The target is a tyrosine specific protein phosphatases domain-containing protein from Enterococcus.

Target sequence: MSQLIELEQAANVRELGGYQTKYGSVIKDRKLIRSAAIDALTSADQEKLADYGVNQVVDFRSLAESQAQPDRPIKGAKEVFLPIFEEDETMVSLSPESLKQRLDDGEDAEEQMKKVYRHFVESPHARKQYRQFFDHVIDNANGSGATLFHCTAGKDRTGFGAFLLLHVLGVDPDTIKEDYLATNRYLGPMLKAKFEPMTKHLEADILNAISVLMRAEESFLAESIATIKKQYGSVDQYIEVGLGLRKEEQDYLIAHLTE

Starting minibinder: SLQDEKNAELDAAAAKSDQDQADLISTFDKKGDFIKANAKSKKDFARQKKASDKEFMKLYDQIEQAYYKKVKEIMAKFKKLAAQ

In silico complex, binder last:
């Protein structure tokens, strides 16, 4: 289970250090941090992350999302913009009006999420962005600073990025699944509190769709993995062939991010 | 600093949006109470409730769109100031 970094105005901020690898090592502390959006960081939050050593921030959100909720800078941190989705690609929305339209059109929320997870693998653009994510992690691996990577909730785009990193570093698949599902522990209560006051003004089918879209479900990550296996044969082949991350580069990451 | 001033304006925009959402929810809580007290039947209640929920979703979306517009304005303002 990843270590929560408690902040005043950011959610799902987790240290990935401490995970055991199949090589008899552990992931180094203060190198890899996954997070929800950091658009509301207080001054104390910004100082805490800077003091923690965050010197690179990778933003997986679309331009529209980033413009709507701009990141608050961390002193001394390089900002990297790596939108996983292209501007013309449909985004999953928690807007009740948008969800109602989709439900009226016959769209199932679980199937829509699975489509998103297939898209992480099937999209050449998404593969290029995750390849560049590894490039930035490699560039930062030899130093003393940490890479923080995020999307909006820190669940889907960030969760897939975390899955890739942890797999390369040799973390056990069951541990990776547990790390992915930990989002429910760290976002669930806050999202419930956000939506609770309006629930009596929303239809039951909309409430159900919101509930599905807010969760990390094993079947969502499994959809990405199944797509990987279908198209590449294995996660190892997806990383090496699909992303073009050479074995030498994977070995470099292991050498510098584990101890 | 300019960053501190930008954060203050972004915080104020978020606070206004939060307040507008809270006011909307309060308004529709009262509307719901009125519908419950005055509906002539279960069918009349369901009809009025459905209309109220549709209106709520529309107005909630408008509050979100106003917030996104305000953030864009703040970002453009401070981008211009930083270029000076």
């Amino acid at each position: 289970m990843s270590q929560l970094i408690e902040l005043e105005q950011a959610a799902n901020v987790r240290e990935l250090g401490g995970y055991q690898t199949k090589y008899g090592s552990v992931i180094k502390d203060r190198k890899l941090i996954r997070s929800a959006a950091i658009d509301a960081l207080t001054s104390a939050d910004q100082e805490k992350l800077a003091d923690y050593g965050v010197n690179q921030v990778v933003d997986f959100r679309s331009l529209a999302e980033s413009q709507a909720q701009p990141d608050r800078p961390i002193k001394g941190a390089k900002e990297v913009f790596l939108p996983i989705f292209e501007e013309d690609e449909t985004m999953v929305s928690l807007s009740p009006e948008s969800l109602k339209q989709r439900l009226d059109d016959g769209e199932d929320a679980e199937e829509q999420m699975k489509k998103v997870y297939r898209h992480f693998v099937e999209s050449p653009h998404a593969r290029k962005q995750y390849r560049q994510f590894f490039d930035h992690v490699i560039d930062n691996a030899n130093g003393s600073g940490a890479t923080l990577f995020h999307c909006t909730a820190g669940k889907d785009r960030t969760g897939f990025g975390a899955f890739l990193l942890l797999h390369v570093l040799g973390v056990d698949p069951d541990t990776i699944k547990e790390d992915y599902l930990a989002t429910n522990r760290y976002l669930g209560p806050m999202l419930k509190a956000k939506f609770e006051p309006m629930t009596k003004h929303l239809e039951a089918d909309i409430l159900n769709a919101i509930s599905v879209l807010m969760r990390a479900e094993e079947s969502f990550l499994a959809e990405s993995i199944a797509t990987i296996k279908k198209q590449y044969g294995s996660v190892d082949q997806y990383i090496e062939v699909g992303l073009g991350l050479r074995k030498e580069e994977q070995d470099y990451l292991i050498a510098h991010l584990t101890e | 600093s300019l960053q501190d001033e930008k954060n203050a304006e972004l915080d104020a925009a978020a606070a206004k949006s939060d307040q507008d959402q809270a006011d909307l929810i309060s308004t529709f809580d009262k509307k719901g109470d009125f519908i419950k007290a005055n509906a002539k039947s279960k069918k009349d209640f369901a009809r009025q409730k459905k209309a109220s929920d549709k209106e709520f979703m529309k107005l909630y979306d408008q509050i979100e769109q106003a917030y996104y517009k305000k953030v864009k304005e703040i970002m453009a303002k401070f981008k211009k100031l930083a270029a000076q």

Every structure and outcome here reflects a computer's prediction of the interface rather than a laboratory measurement.

## Mutant 1: D11Y and F28Y

In the starting binder, our first reference, D11 forms a salt bridge with target R72 and F28 rests against target H201. Can tyrosine stand in for both?

Computed binding goes down sharply. Y28 still meets H201, but Y11 has no stable partner, and binder Q3, N7 and V71 lose their contacts. Removing the charge opposite R72 probably loosens that end of the interface.

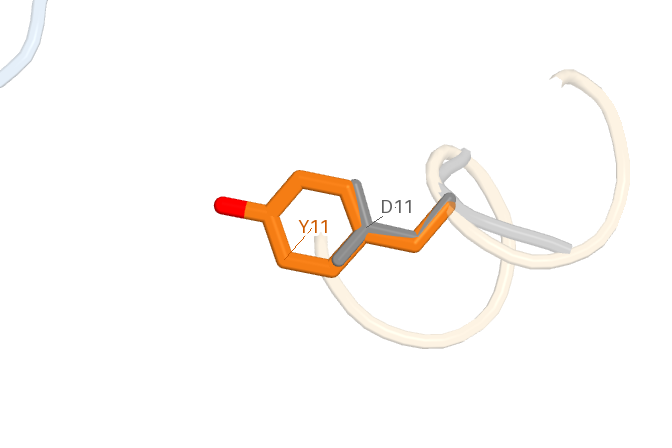
D11Y, with the old binder overlaid on the new pose: old side chain gray, new one orange, and target residues, blue in other close-ups, too distant to draw. Dashes in these pictures mark polar contacts in a single prediction; the description keeps to bonds found in a majority of the models.

## Mutant 2: L10F and K49S

Binder L10 grazes target R72, while K49 hydrogen-bonds to the backbone of target K200. What happens when the first grows and the second shrinks?

The pair is computed to be strongly unfavorable, and no reliable pose emerges. Serine is probably too short to reach K200, though the phenylalanine may also interfere.

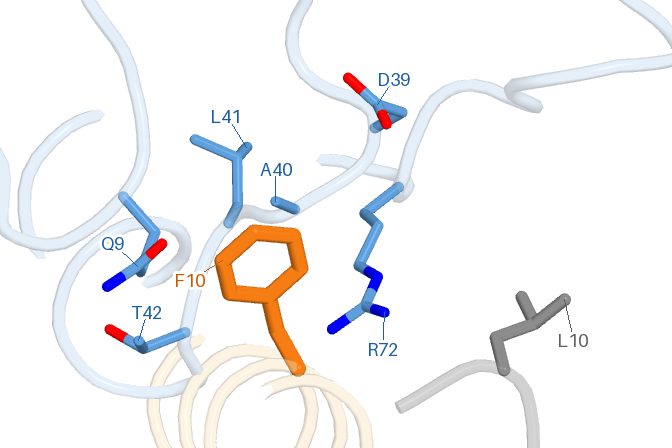
L10F overlaid on the reference pose, near target D39, L41 and R72.

## Mutant 3: A8K and E55V

Neither A8 nor E55 of the binder touches the target consistently. Does replacing them matter?

Computed binding goes down. The new side chains find no lasting partners either, while contacts appear elsewhere, including a hydrogen bond from binder N7 to target Q46. The contacts don't explain the decline.

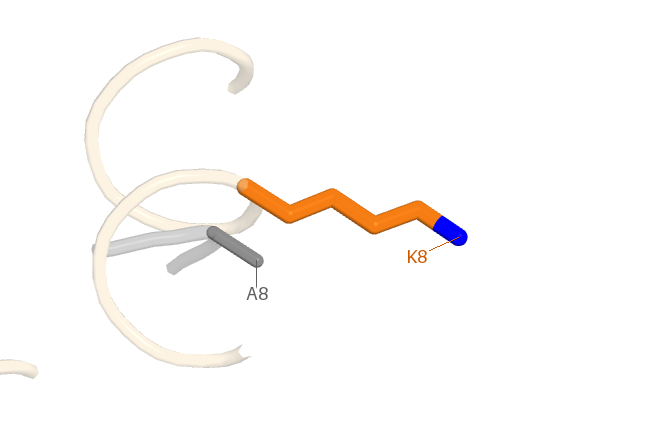
A8K, with no target residue near enough to draw.

## Mutant 4: F28T and K58N

Binder F28 leans on target H201, and K58 brushes target E97. How do smaller, polar side chains fare?

They are expected to reduce affinity greatly. The binder's placement becomes uncertain, perhaps because threonine cannot cover H201 as a flat ring does.

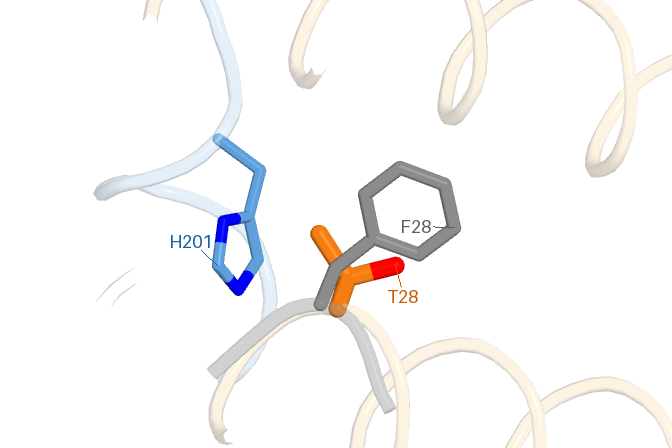
F28T beside target H201.

## Mutant 5: D11E and F56Y

Binder D11 pairs with target R72, and F56 nestles among target M198, H201 and L202. Is there room for a longer acid and an added hydroxyl?

Computed binding drops steeply, leaving no dependable pose. Burying a hydroxyl against methionine and leucine could be costly, although this mutant cannot separate the two replacements.

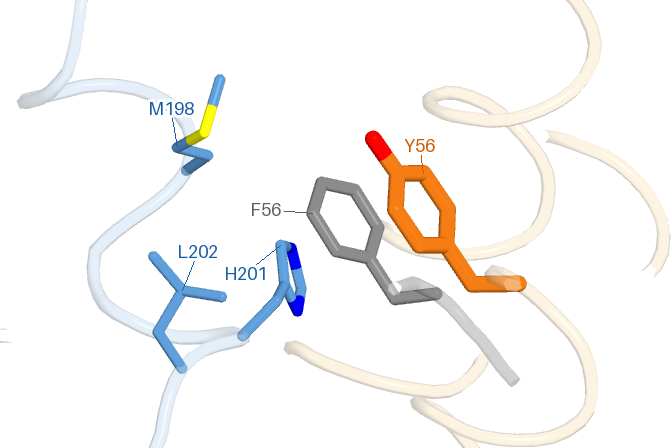
F56Y overlaid on the reference pose, with target M198, H201 and L202.

## Mutant 6: Q3E and G32L

Binder Q3 lies against target P73, while G32 has no regular partner. What do an acid and a leucine bring?

Computed binding goes up substantially, and this mutant becomes the reference. E3 stays on P73, and L32 reaches target K200 and H201. Binder D61 gains a hydrogen bond to target S95, while N7 slips away from target R72. The leucine's added nonpolar surface is a plausible cause, but E3 may contribute.

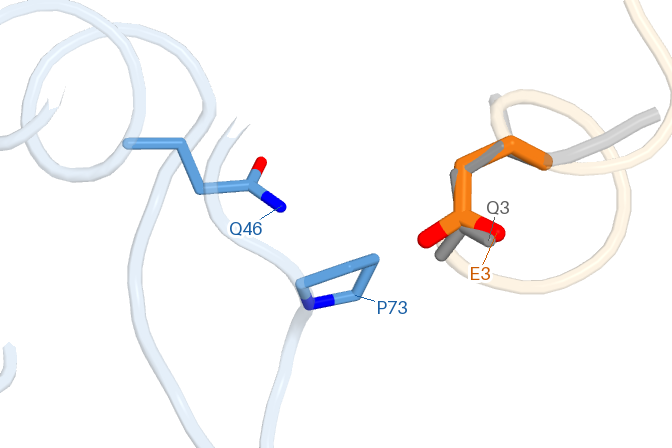
Q3E with target Q46 and P73.

## Mutant 7: D29W and Y68H

Binder D29 makes a salt bridge with target K200 and hydrogen-bonds to H201, while Y68 touches target A68. Do tryptophan and histidine suit these spots?

The combination is computed to be highly unfavorable, with no trustworthy pose. Tryptophan adds bulk and removes the charge that complements K200, which may be the larger problem.

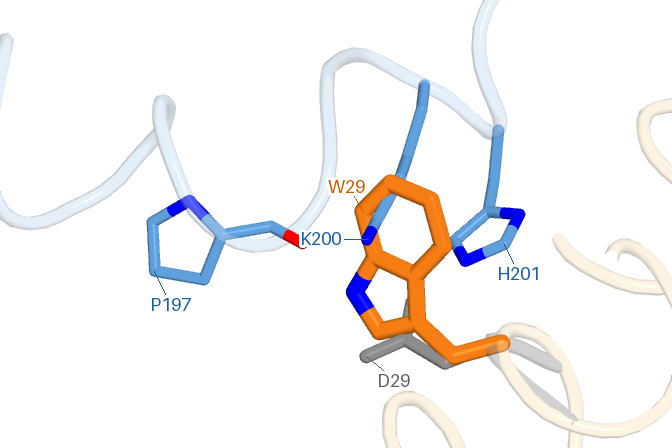
D29W overlaid on the reference pose, near target P197, K200 and H201.

## Mutant 8: I25Y and Y67K

Binder I25 sits on target P197 and M198, and Y67 only skims target A68. What if one gains a ring and the other loses one?

Computed binding is about the same, so the reference stays. Y25 covers the same residues, and K67 makes no consistent contact. Position 25 seems to have room for a larger side chain.

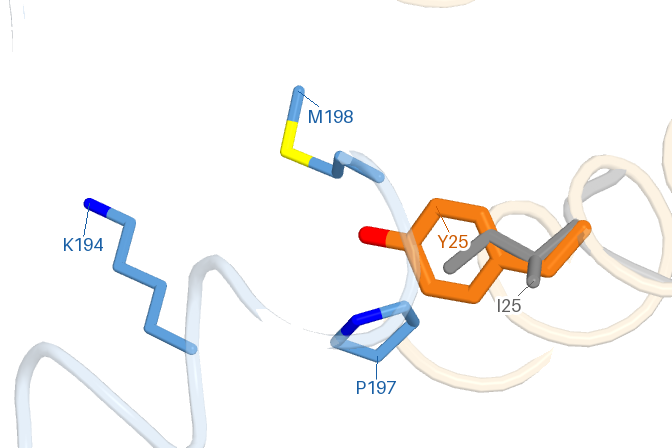
I25Y with target K194, P197 and M198.

## Mutant 9: Y60L and Y67F

Binder Y60 presses against target P96 and M198, while Y67 hardly reaches target A68. Must they be tyrosines?

Expected affinity barely moves, and neither replacement is kept. L60 retains the same partners, and F67 has no stable one. Nonpolar surface appears to be enough at position 60.

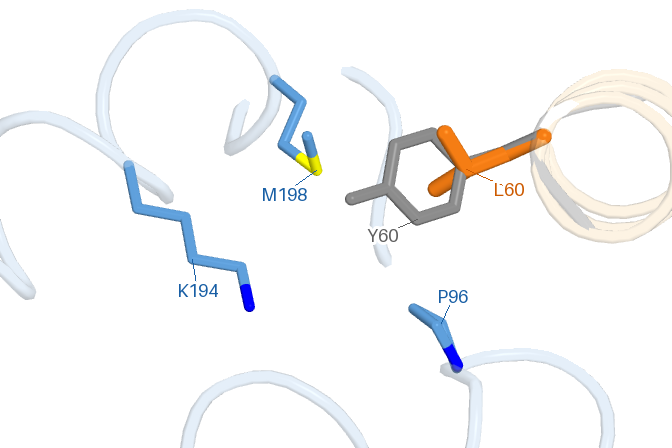
Y60L with target P96, K194 and M198.

## Mutant 10: F56D and K58H

Binder F56 contacts target M198, H201 and L202, and K58 lightly touches target E97. How do aspartate and histidine compare?

Computed binding falls a long way, and the pose is no longer reliable. A small, charged side chain probably makes a poor partner for the largely nonpolar patch around position 56.

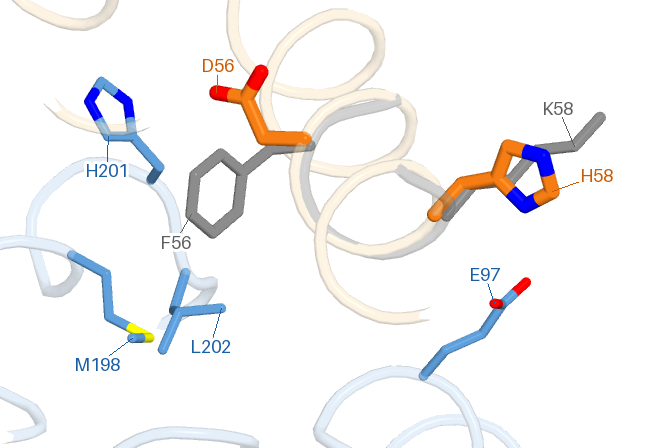
F56D and K58H overlaid on the reference pose, with target E97, M198, H201 and L202.

## Mutant 11: F28H and K58N

Can a polar ring replace binder F28 against target H201, while asparagine replaces K58 at the fringe of target E97?

This is expected to reduce affinity markedly. H28 touches H201 and hydrogen-bonds to it, but binder D29 loses its backbone hydrogen bond there, and L32 comes off target K200 and H201. The new bond seemingly comes at its neighbors' expense. K58N also appears in mutant 4, so it may share the blame.

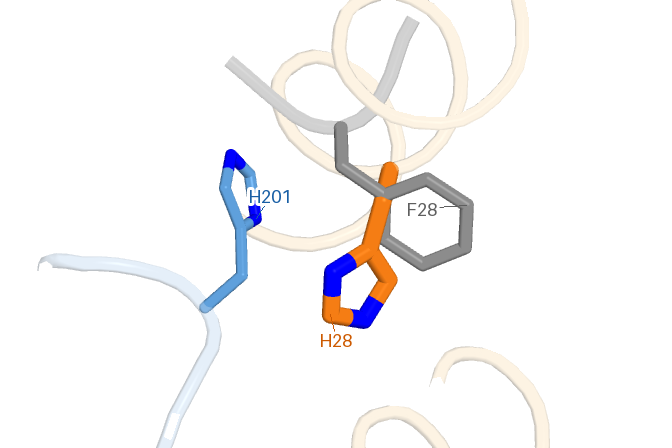
F28H beside target H201.

## Mutant 12: N7G and K49R

Binder N7 grazes target Q46 and R72, and K49 hydrogen-bonds to the target's K200 backbone. What do glycine and arginine do here?

They are computed to be unfavorable. R49 keeps the bond, but binder L32, M57 and D61 lose contacts with target K200, E97 and S95, respectively. Glycine may destabilize the first helix, or the bulkier arginine may shift the fit.

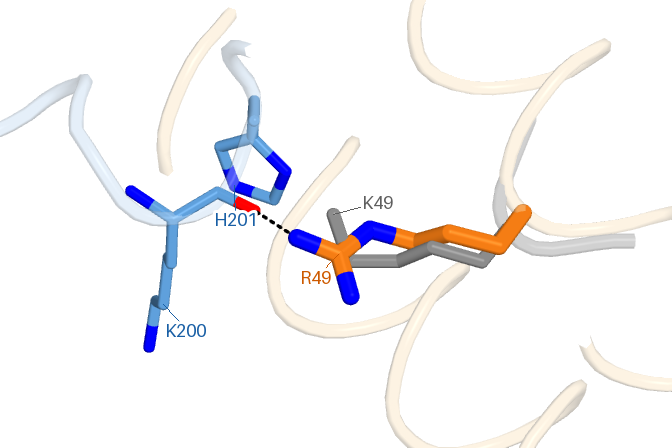
K49R with target K200 and H201.

## Mutant 13: L10Q and M57Y

Binder L10 just reaches target R72, while M57 lies among target P96, E97, K100, L202 and I206. Do side chains that can hydrogen-bond change things?

Computed binding holds roughly level, and the reference stands. Q10 remains peripheral. Y57 hydrogen-bonds to the side chain and backbone of target E203, but binder F56 loses touch with target L202, so gains and losses may cancel.

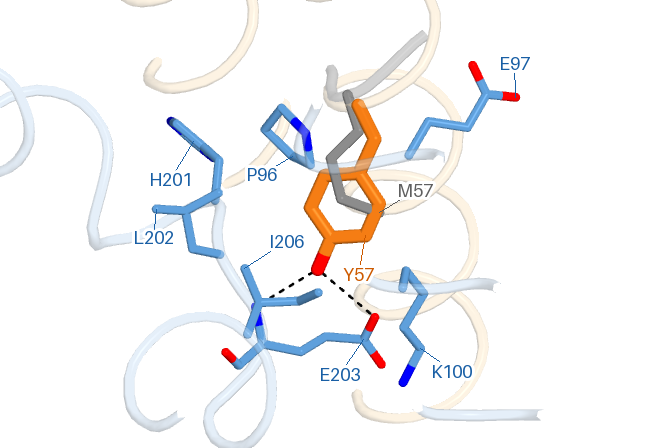
M57Y among target residues including P96, K100, L202 and E203.

## Mutant 14: E3D and D11E

Binder E3 rests on target P73, and D11 pairs with target R72. What if the acids trade lengths?

Computed binding goes down. E11 preserves the salt bridge, but D3 loses P73, probably because it is too short. The surviving bridge also hints that F56Y is the bigger problem in mutant 5, although the reference differs.

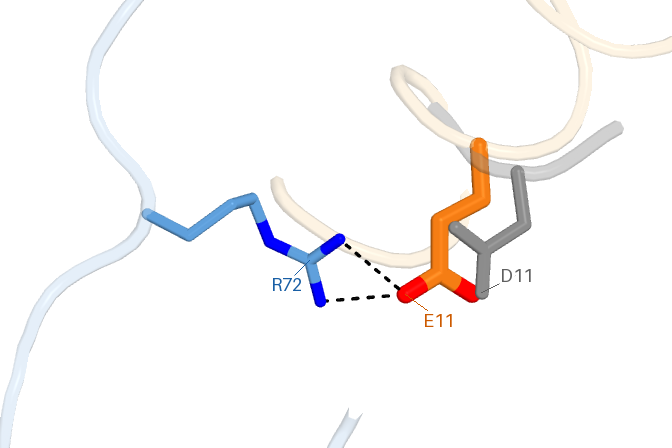
D11E with target R72.

## Mutant 15: D53N and M57I

Binder D53 touches target H201, and M57 spans target P96, E97, K100, L202 and I206. How do a neutral amide and a branched side chain fit?

They are expected to enhance affinity, and this mutant becomes the reference. N53 keeps H201 and hydrogen-bonds to target E203, while I57 retains the methionine's partners except L202. Removing a negative charge near E203 may relieve repulsion, though neither replacement is tested alone.

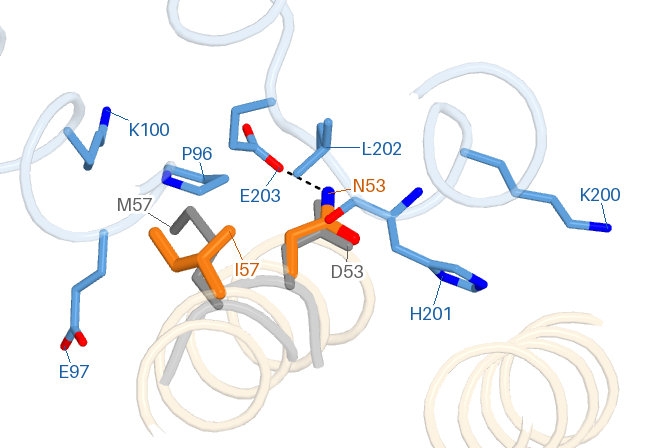
D53N and M57I with target residues including P96, K100, H201 and E203.

## Mutant 16: F56H and I57F

Binder F56 meets target M198, H201 and L202, and I57 meets target P96, E97, K100 and I206. What follows when they become histidine and phenylalanine?

Computed binding goes down heavily, with no convincing pose. Since position 57 accepts a ring in mutant 13, the smaller, more polar H56 is the likelier cause.

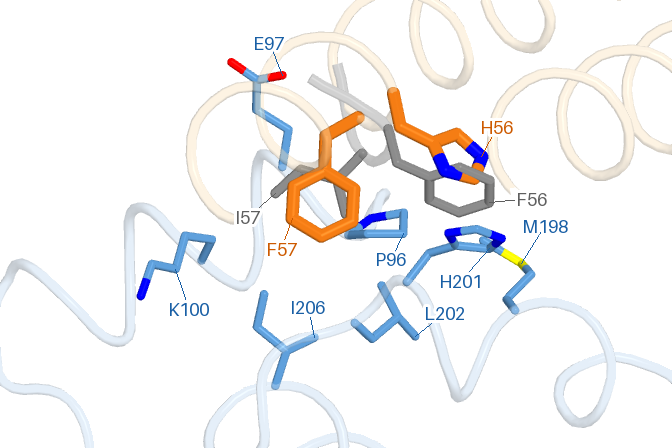
F56H and I57F overlaid on the reference pose, near target P96, M198, H201 and L202.

## What this target wants

The best design is mutant 15, which carries Q3E, G32L, D53N and M57I. Its computed binding is far above the starting binder's, and its interface is predicted with confidence.

Final sequence: SLEDEKNAELDAAAAKSDQDQADLISTFDKKLDFIKANAKSKKDFARQKKASNKEFIKLYDQIEQAYYKKVKEIMAKFKKLAAQ

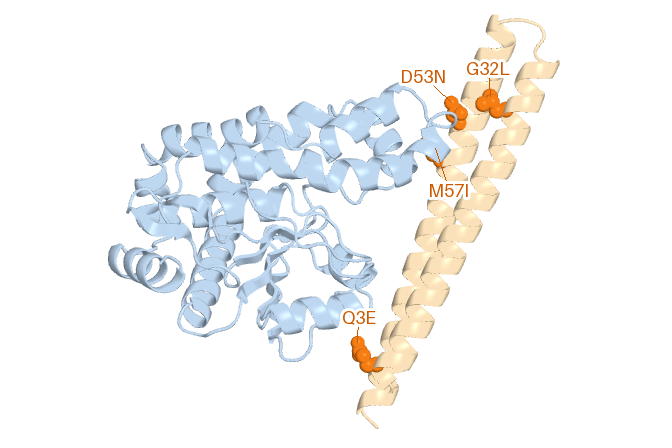
The final complex, with the target pale blue, the binder pale orange and side chains that differ from the start as orange spheres.

Because replacements come in pairs, preferences at single positions are inferences. The predictions favor surrounding the target's K200–E203 loop with hydrophobic binder residues F28, L32 and F56. These are supported by an acid at 29 for target K200, a lysine at 49 for its backbone, and a neutral amide at 53 for target E203. At the other end, they favor an acid at binder position 11 facing target R72 and enough length at 3 to reach target P73, with binder Y68, V71 and M75 lying against target A68 and P70.

Binder positions 25, 57 and 60 look more forgiving, accepting aliphatic or aromatic side chains against the target's helices. The predictions argue against adding polarity at 28 or 56, trading the acids at 11 or 29 for bulky rings, and shortening K49. An extra hydrogen bond seems to offer little when it displaces the packing around it.